Reshaping a minibinder for adenosylmethionine decarboxylase

The starting design is a 93-residue minibinder that lays its second helix across the strands of its target, adenosylmethionine decarboxylase from unclassified Candidatus Gracilibacteria. Its first helix and second strand add contacts near the target's C-terminus. All structures and binding changes here come from a computational model, with nothing measured.

Target sequence: MKGTHIISDLKEINFKNLKLDEKALKDFLSEIISKNGLTELGNYYHTFGKNNEITAVVALAESHISIHTWPEFSYVSLDIFVCNLKNDNSQKAKNIFYEILKFFGCKKYDYKELKRII

Starting binder sequence: GEAEMLRILEEVQEADRMFARALANAKSPRERILVIMEMVRVYRQIYDRLPPVAEGEAEERDDGTVILNVEVNGDRYEIIIREHDEEDEEAHQ

A model of the two together, with the target as the first chain:
């Protein structure tokens, strides 16, 4: 199985301006998944702690998106995998990543990407 | 260093084999999500050891992001050089 796997640390996120909740995140992720022609198979969203930390895991056809927010640290942990079954879908993975950057208003981040060949 | 990169890539390949099997055996979206949650934890631990260096074939986006291939002793990886300035000072940013 081939795919593009992006893991990123989004830093200095202004959560006060975002007013983020599960619905807002779910609506956004559903929109960018549809825009990129990906099929959602299932999802898991959970808000925990007194700091409104959100965990989102979205199962796609042979792919996934996972987001974990840490408002008290102004931080988001991001994991994106897009499978390249018949086509190179690396552009879809990148498009999703940059849409997520825009959504969080992120200007500072670490970025690690490995293409995989199994 | 190079030896650390090779260890990281070996761990990624082993994790890929294990999770490809787990995903193939998942019989519902819920089982798939549970596998993905474990994947995220495992790959995070591995990727945290990757250097922040990016190399690849040049592909520039409107925001100036460049895609590079990383080659270490004949092993090939693709790494993205990020750029996150608010305004582009180059032709493609």
């Amino acid at each position: 199985m081939k795919g593009t796997h992006i893991i990123s640390d989004l830093k200095e996120i202004n959560f006060k301006n975002l007013k983020l909740d599960e619905k807002a995140l779910k609506d956004f992720l559903s929109e960018i998944i549809s825009k990129n022609g990906l099929t959602e198979l299932g999802n898991y969203y959970h808000t925990f702690g007194k700091n409104n930390e959100i965990t989102a895991v979205v199962a796609l056809a042979e792919s996934h998106i996972s987001i974990h927010t840490w408002p008290e640290f102004s931080y988001v942990s991001l994991d994106i995998f897009v499978c390249n079954l018949k086509n190179d879908n690396s552009q879809k993975a990148k498009n999703i990543f940059y849409e997520i950057l825009k959504f969080f208003g992120c200007k500072k981040y670490d970025y690690k990407e490995l293409k995989r060949i199994i | 260093g190079e030896a650390e990169m090779l260890r990281i890539l070996e761990e990624v390949q082993e994790a890929d084999r294990m999770f490809a099997r787990a995903l193939a055996n998942a019989k519902s979206p819920r089982e798939r999500i549970l596998v993905i949650m474990e994947m995220v934890r495992v790959y995070r631990q591995i990727y945290d050891r990757l250097p922040p260096v990016a190399e690849g074939e040049a592909e520039e986006r409107d925001d100036g992001t460049v895609i590079l291939n990383v080659e270490v002793n004949g092993d090939r990886y693709e790494i993205i050089i990020r750029e996150h300035d608010e305004e582009d000072e180059e032709a493609h940013q």

Along the second helix, binder Ile33, Ile36 and Met37 gather around target Val57, while binder Tyr43 and Tyr47 meet target His5. Salt bridges join binder Arg44 to target Asp9 and binder Asp16 to target Arg116. Each variant is compared with its parent, the best design so far.

1. What happens with leucine in place of Thr65 and aspartate in place of His84? Predicted binding is essentially unchanged, so the parent stays. Position 65 has no lasting target contact either way. Asp84 rests against target Lys108 and forms a backbone hydrogen bond with target Tyr109, but the binder moves and sheds other contacts, perhaps cancelling the gain.

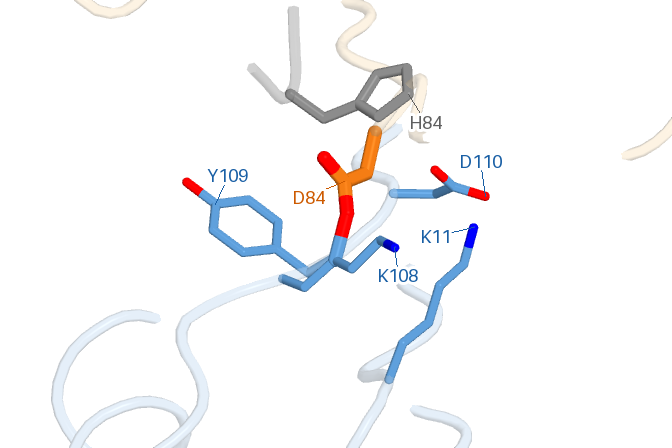
Aspartate (orange) in place of His84 (gray, old binder overlaid on the new pose), near target Lys108 and Tyr109 (blue). Here and below, any dashes link polar atoms that lie close in one sampled model; some don't hold up in repeat predictions, and the text doesn't count them.

2. How does the binder fare with glutamine in place of Val12 and methionine in place of Arg82? Predicted binding is greatly reduced, and both are dropped. Val12 lay against target Arg116, which Gln12 only grazes. The binder repositions, taking residue 82 from near target Tyr109 toward target Asn95 and Tyr98. Either substitution could be responsible.

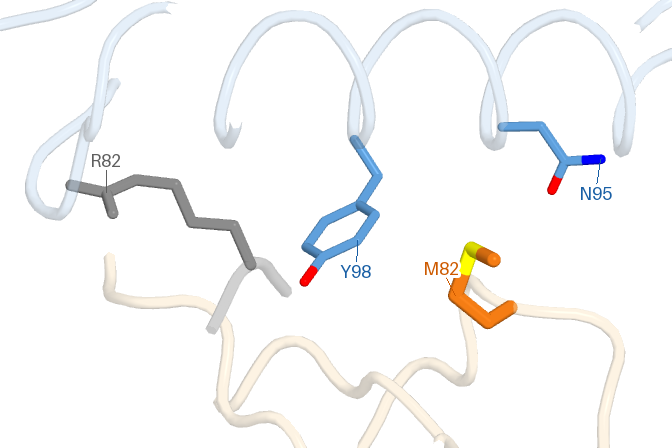
Methionine in place of Arg82, with the old binder overlaid, near target Asn95 and Tyr98.

3. What about arginine in place of Tyr43? By the model, this variant is less likely to bind, and it is set aside. Tyrosine touched target His5 and Arg116; arginine keeps only His5, and binder Asp16 loses its salt bridge as the binder moves. A new positive charge near target Arg116 may be unwelcome.

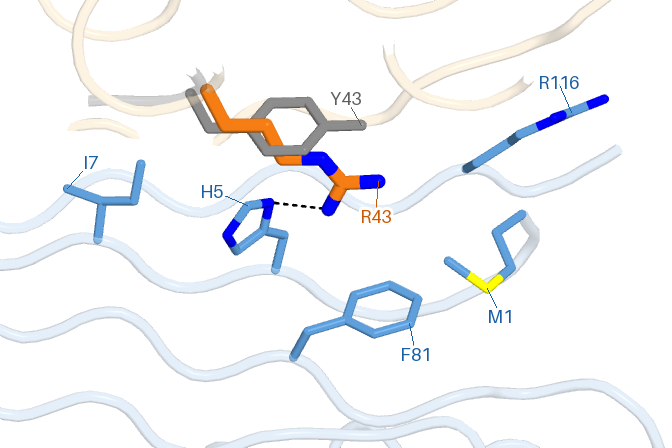
Arginine in place of Tyr43, near target His5, Phe81 and Arg116.

4. What does leucine in place of Pro29 do? Predicted binding is improved, making this the new parent. Proline contacted target Leu41, and the larger hydrophobic leucine reaches target Gly42 as well. The binder also resettles, its Arg76 forming a backbone hydrogen bond with target Ile117 and its Tyr77 meeting target Arg116, so the benefit may be partly indirect.

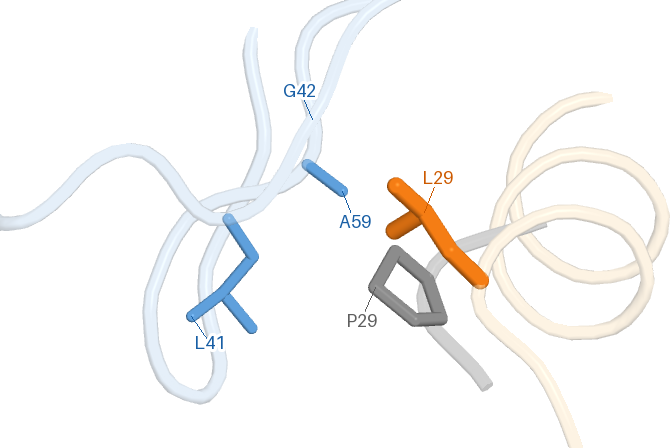
Leucine in place of Pro29, near target Leu41, Gly42 and Ala59.

5. What follows from phenylalanine in place of Tyr47 and tyrosine in place of His84? The model finds this variant more likely to bind, and both carry forward. Phe47 gives up a hydrogen bond to target His5 but stays against target His5, Ile7 and Leu114, adding packing with Lys112. Tyr84 keeps the backbone bond to target Tyr109 and also reaches target Lys107. Broader packing at either site could explain the gain.

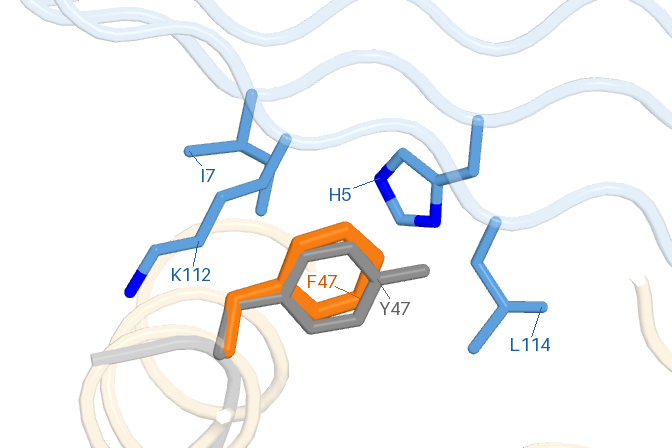
Phenylalanine in place of Tyr47, near target His5, Ile7, Lys112 and Leu114.

6. What comes of arginine in place of Lys27, isoleucine in place of Asp75 and serine in place of Asp85? Predicted binding holds level, and the parent stands. Positions 27 and 75 hardly engage the target. Ser85 forfeits a salt bridge to target Lys108, suggesting that this pairing is dispensable.

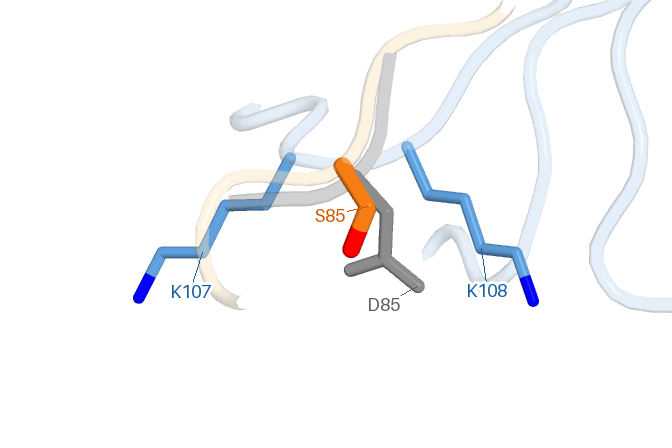
Serine in place of Asp85, near target Lys107 and Lys108.

7. Does isoleucine in place of Val12 alter things? Predicted binding is unchanged, so valine stays. Both branched side chains lean on target Leu114, and the extra carbon finds no new partner.

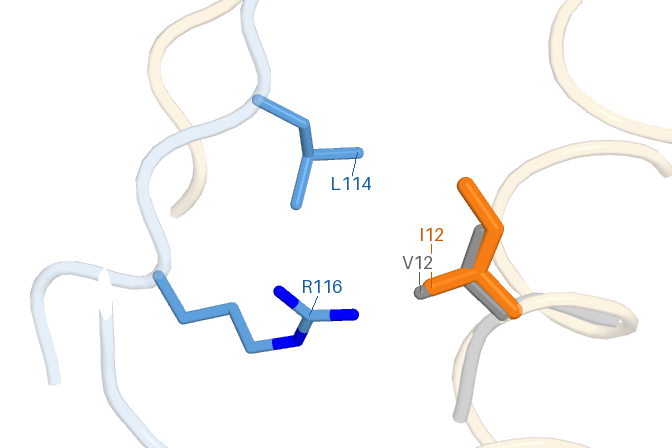
Isoleucine in place of Val12, near target Leu114 and Arg116.

8. And valine in place of Ile8? The model rates it about as likely to bind, and it is not kept. Neither residue makes sustained contact with the target.

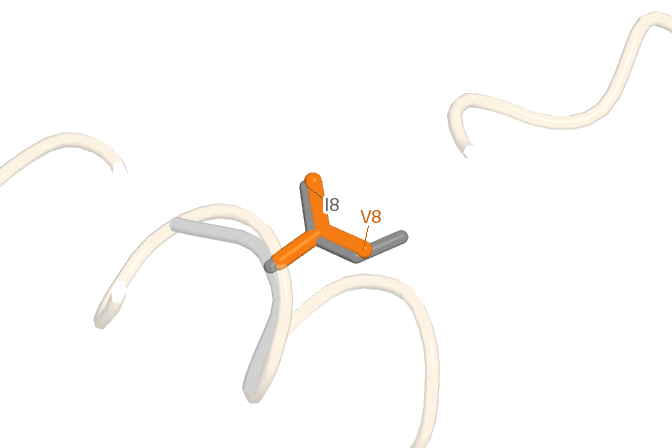
Valine in place of Ile8, with no target residue close enough to draw.

9. What does isoleucine in place of Asp75 do alone? It leaves predicted binding where it was, and aspartate remains. Aspartate had no stable partner and isoleucine merely brushes target Ile117, probably burying too little surface to matter.

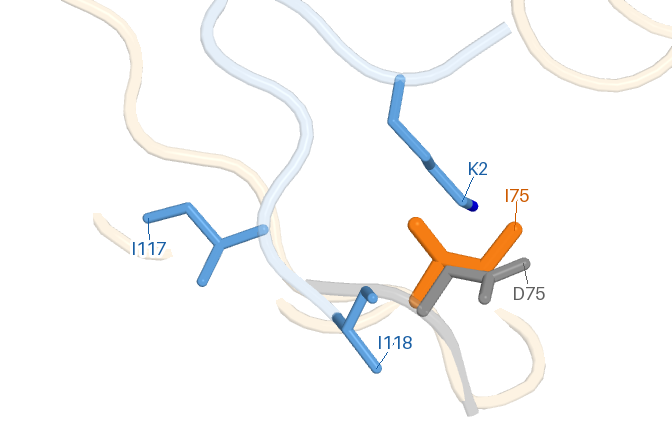
Isoleucine in place of Asp75, near target Lys2, Ile117 and Ile118.

10. How about leucine in place of Phe47? There is no real change in predicted binding, and the parent is retained. Leucine keeps target Ile7 and a backbone hydrogen bond to target Lys112 but loses the ring's other packing. New hydrogen bonds from binder Arg44 and Asp48 may compensate.

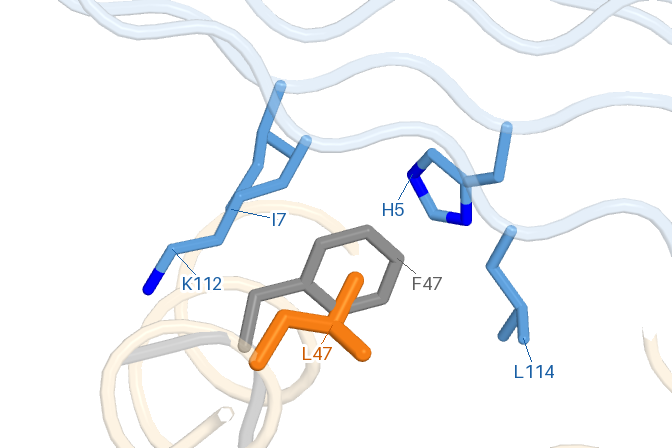
Leucine in place of Phe47, near target His5, Ile7, Lys112 and Leu114.

11. What is the effect of arginine in place of Leu50 and leucine in place of Arg76? The variant is far less likely to bind, by the model, and is discarded. Position 50 loses its backbone hydrogen bond to target Lys112, and position 76 its bond to target Ile117. Since both used the binder's main chain, the new side chains may have disturbed how it sits, though neither can be blamed alone.

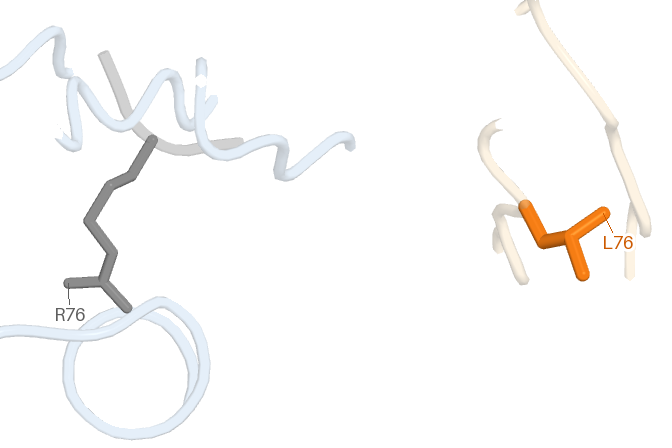
Leucine in place of Arg76, with the old binder overlaid and no target residue close enough to draw.

12. What happens with alanine in place of Pro51, glutamine in place of Arg76 and lysine in place of Glu90? Predicted binding is improved, and all three enter the parent. Ala51 touches target Lys112, as proline did not, and binder Asp48 gains a salt bridge to that lysine. Gln76 keeps the backbone bond to target Ile117 and adds packing there, while position 90 stays out of contact. Removing proline may ease the helix, but the credit cannot be divided.

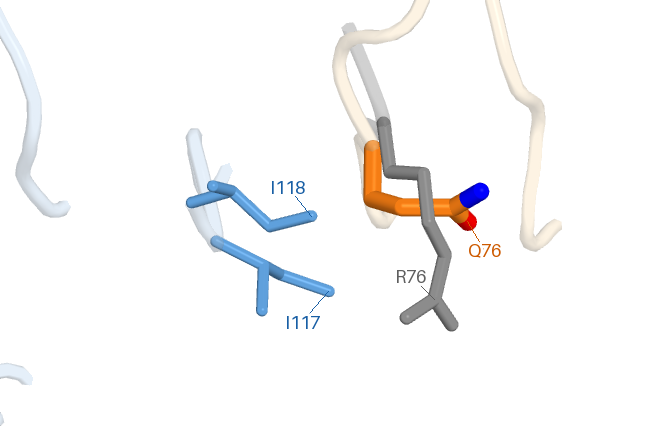
Glutamine in place of Arg76, near target Ile117 and Ile118.

13. What about glutamate in place of Phe19, tyrosine in place of Asn69 and isoleucine in place of Arg82? Predicted binding is about the same, and none is adopted. Positions 19 and 69 make glancing contact at most. Ile82 loses a hydrogen bond to target Tyr98 but preserves packing and backbone pairing with target Tyr111, which may matter more.

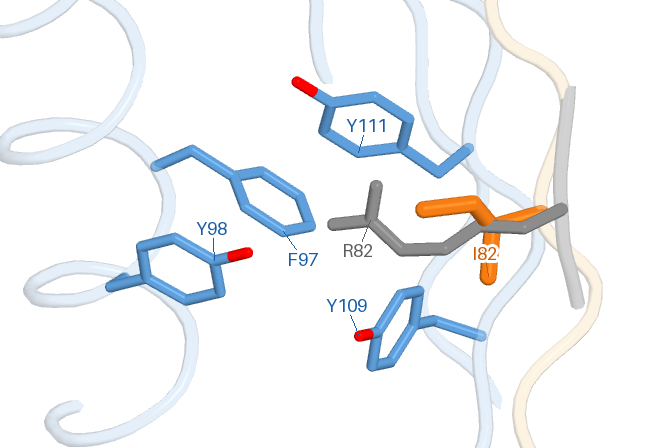
Isoleucine in place of Arg82, near target Tyr98 and Tyr111.

14. How do phenylalanine in place of Tyr77, valine in place of Ile80 and threonine in place of Glu83 fare? Together they leave predicted binding unchanged, so the parent stays. Phe77 still covers target Leu114 and Arg116, and Val80 still pairs with target Glu113. Thr83 removes a negative charge beside target Asp110, without evident reward.

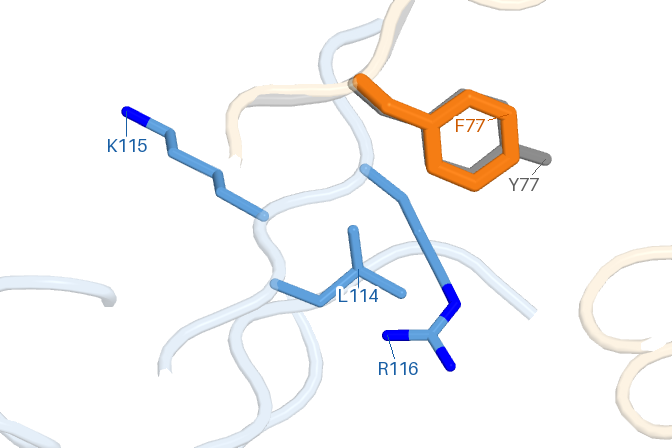
Phenylalanine in place of Tyr77, near target Leu114, Lys115 and Arg116.

15. What results from leucine in place of Glu78 and histidine in place of Tyr84? The model sees little difference in binding, and neither is kept. Leu78 removes a like charge near target Glu113 and lies along target Lys115, while His84 loses touch with target Lys107. Both backbone pairings survive, and the side-chain effects may be small or offsetting.

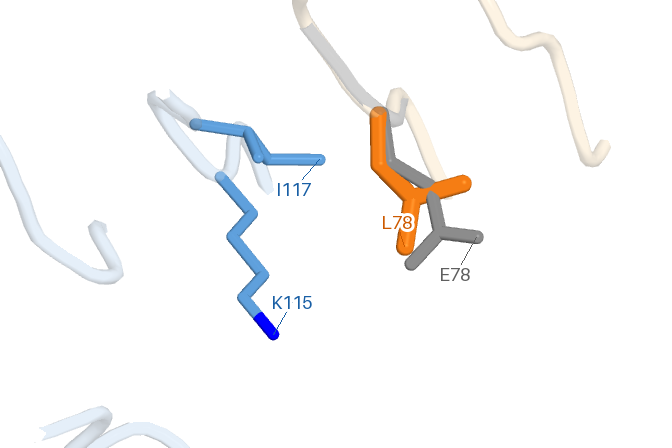
Leucine in place of Glu78, near target Lys115 and Ile117.

16. What does alanine in place of Phe47 do? Predicted binding is roughly unchanged, and phenylalanine stays. The ring's packing gives way to faint contact with target Ile7 and Lys112. Binder Arg44 gains hydrogen bonds to the backbone of target Ser8 and Leu78, but the contacts do not fully explain this tolerance.

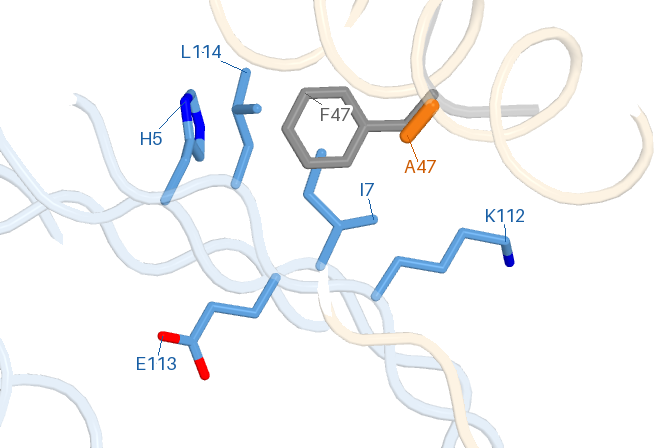
Alanine in place of Phe47, near target His5, Ile7, Lys112 and Leu114.

17. And isoleucine in place of Val12, lysine in place of Pro52 and histidine in place of Tyr84? Predicted binding stays level, leaving the parent in place. Ile12 still meets target Leu114, and position 52 has no lasting contact. His84 gives up target Lys107 but holds the backbone bond to target Tyr109.

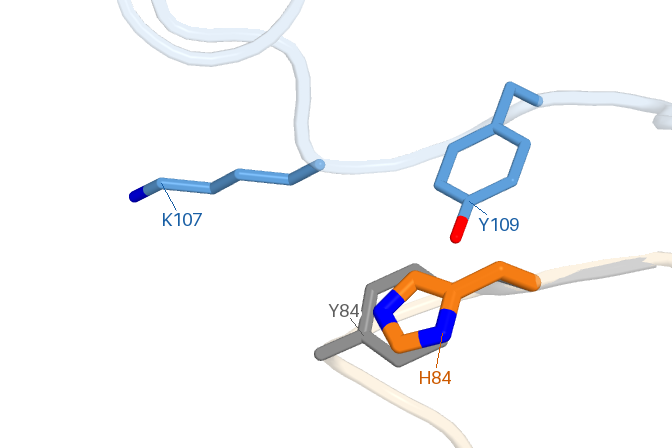
Histidine in place of Tyr84, near target Lys107 and Tyr109.

The best design overall is variant 12, whose predicted binding is greatly improved over the start. It carries Leu29, Phe47, Ala51, Gln76, Tyr84 and Lys90, and the model is confident in its interface.

Final binder sequence: GEAEMLRILEEVQEADRMFARALANAKSLRERILVIMEMVRVYRQIFDRLAPVAEGEAEERDDGTVILNVEVNGDQYEIIIREYDEEDEKAHQ

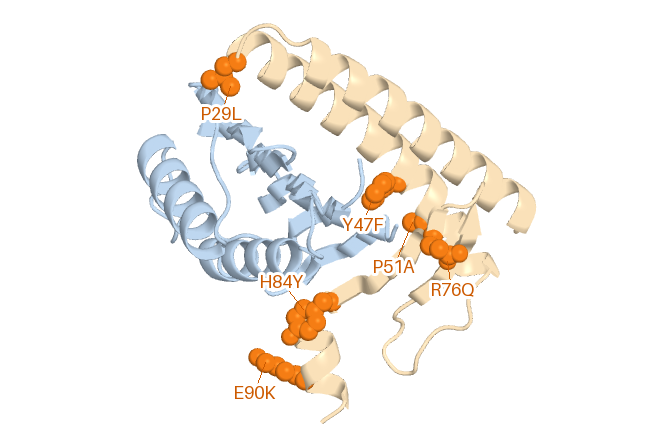
The final complex, with the target pale blue, the binder pale orange and side chains that differ from the start as orange spheres.

The predictions favor a binder that combines a hydrophobic helix face with a paired strand. On the helix, leucine is preferred to proline at position 29, beside target Gly42, the only gain traced to a single substitution. Binder Ile33, Ile36 and Met37 cover the patch around target Val57, while binder Asp16, Arg44 and Asp48 complement target Arg116, Asp9 and Lys112, respectively. None of these six was varied, so their importance is inferred from contacts. Position 47 accepts phenylalanine, leucine or alanine.

On the strand, binder positions 76, 78, 80, 82 and 84 pair through the backbone with target Ile117, Lys115, Glu113, Tyr111 and Tyr109. Side chains there appear fairly free to vary while that pairing holds, and removing like charges brings no clear gain. The predictions argue against arginine in place of the binder's aromatic Tyr43. More tentatively, because these substitutions came in pairs, they favor valine or isoleucine at binder position 12 and warn against Gln12 with Met82, or Arg50 with Leu76.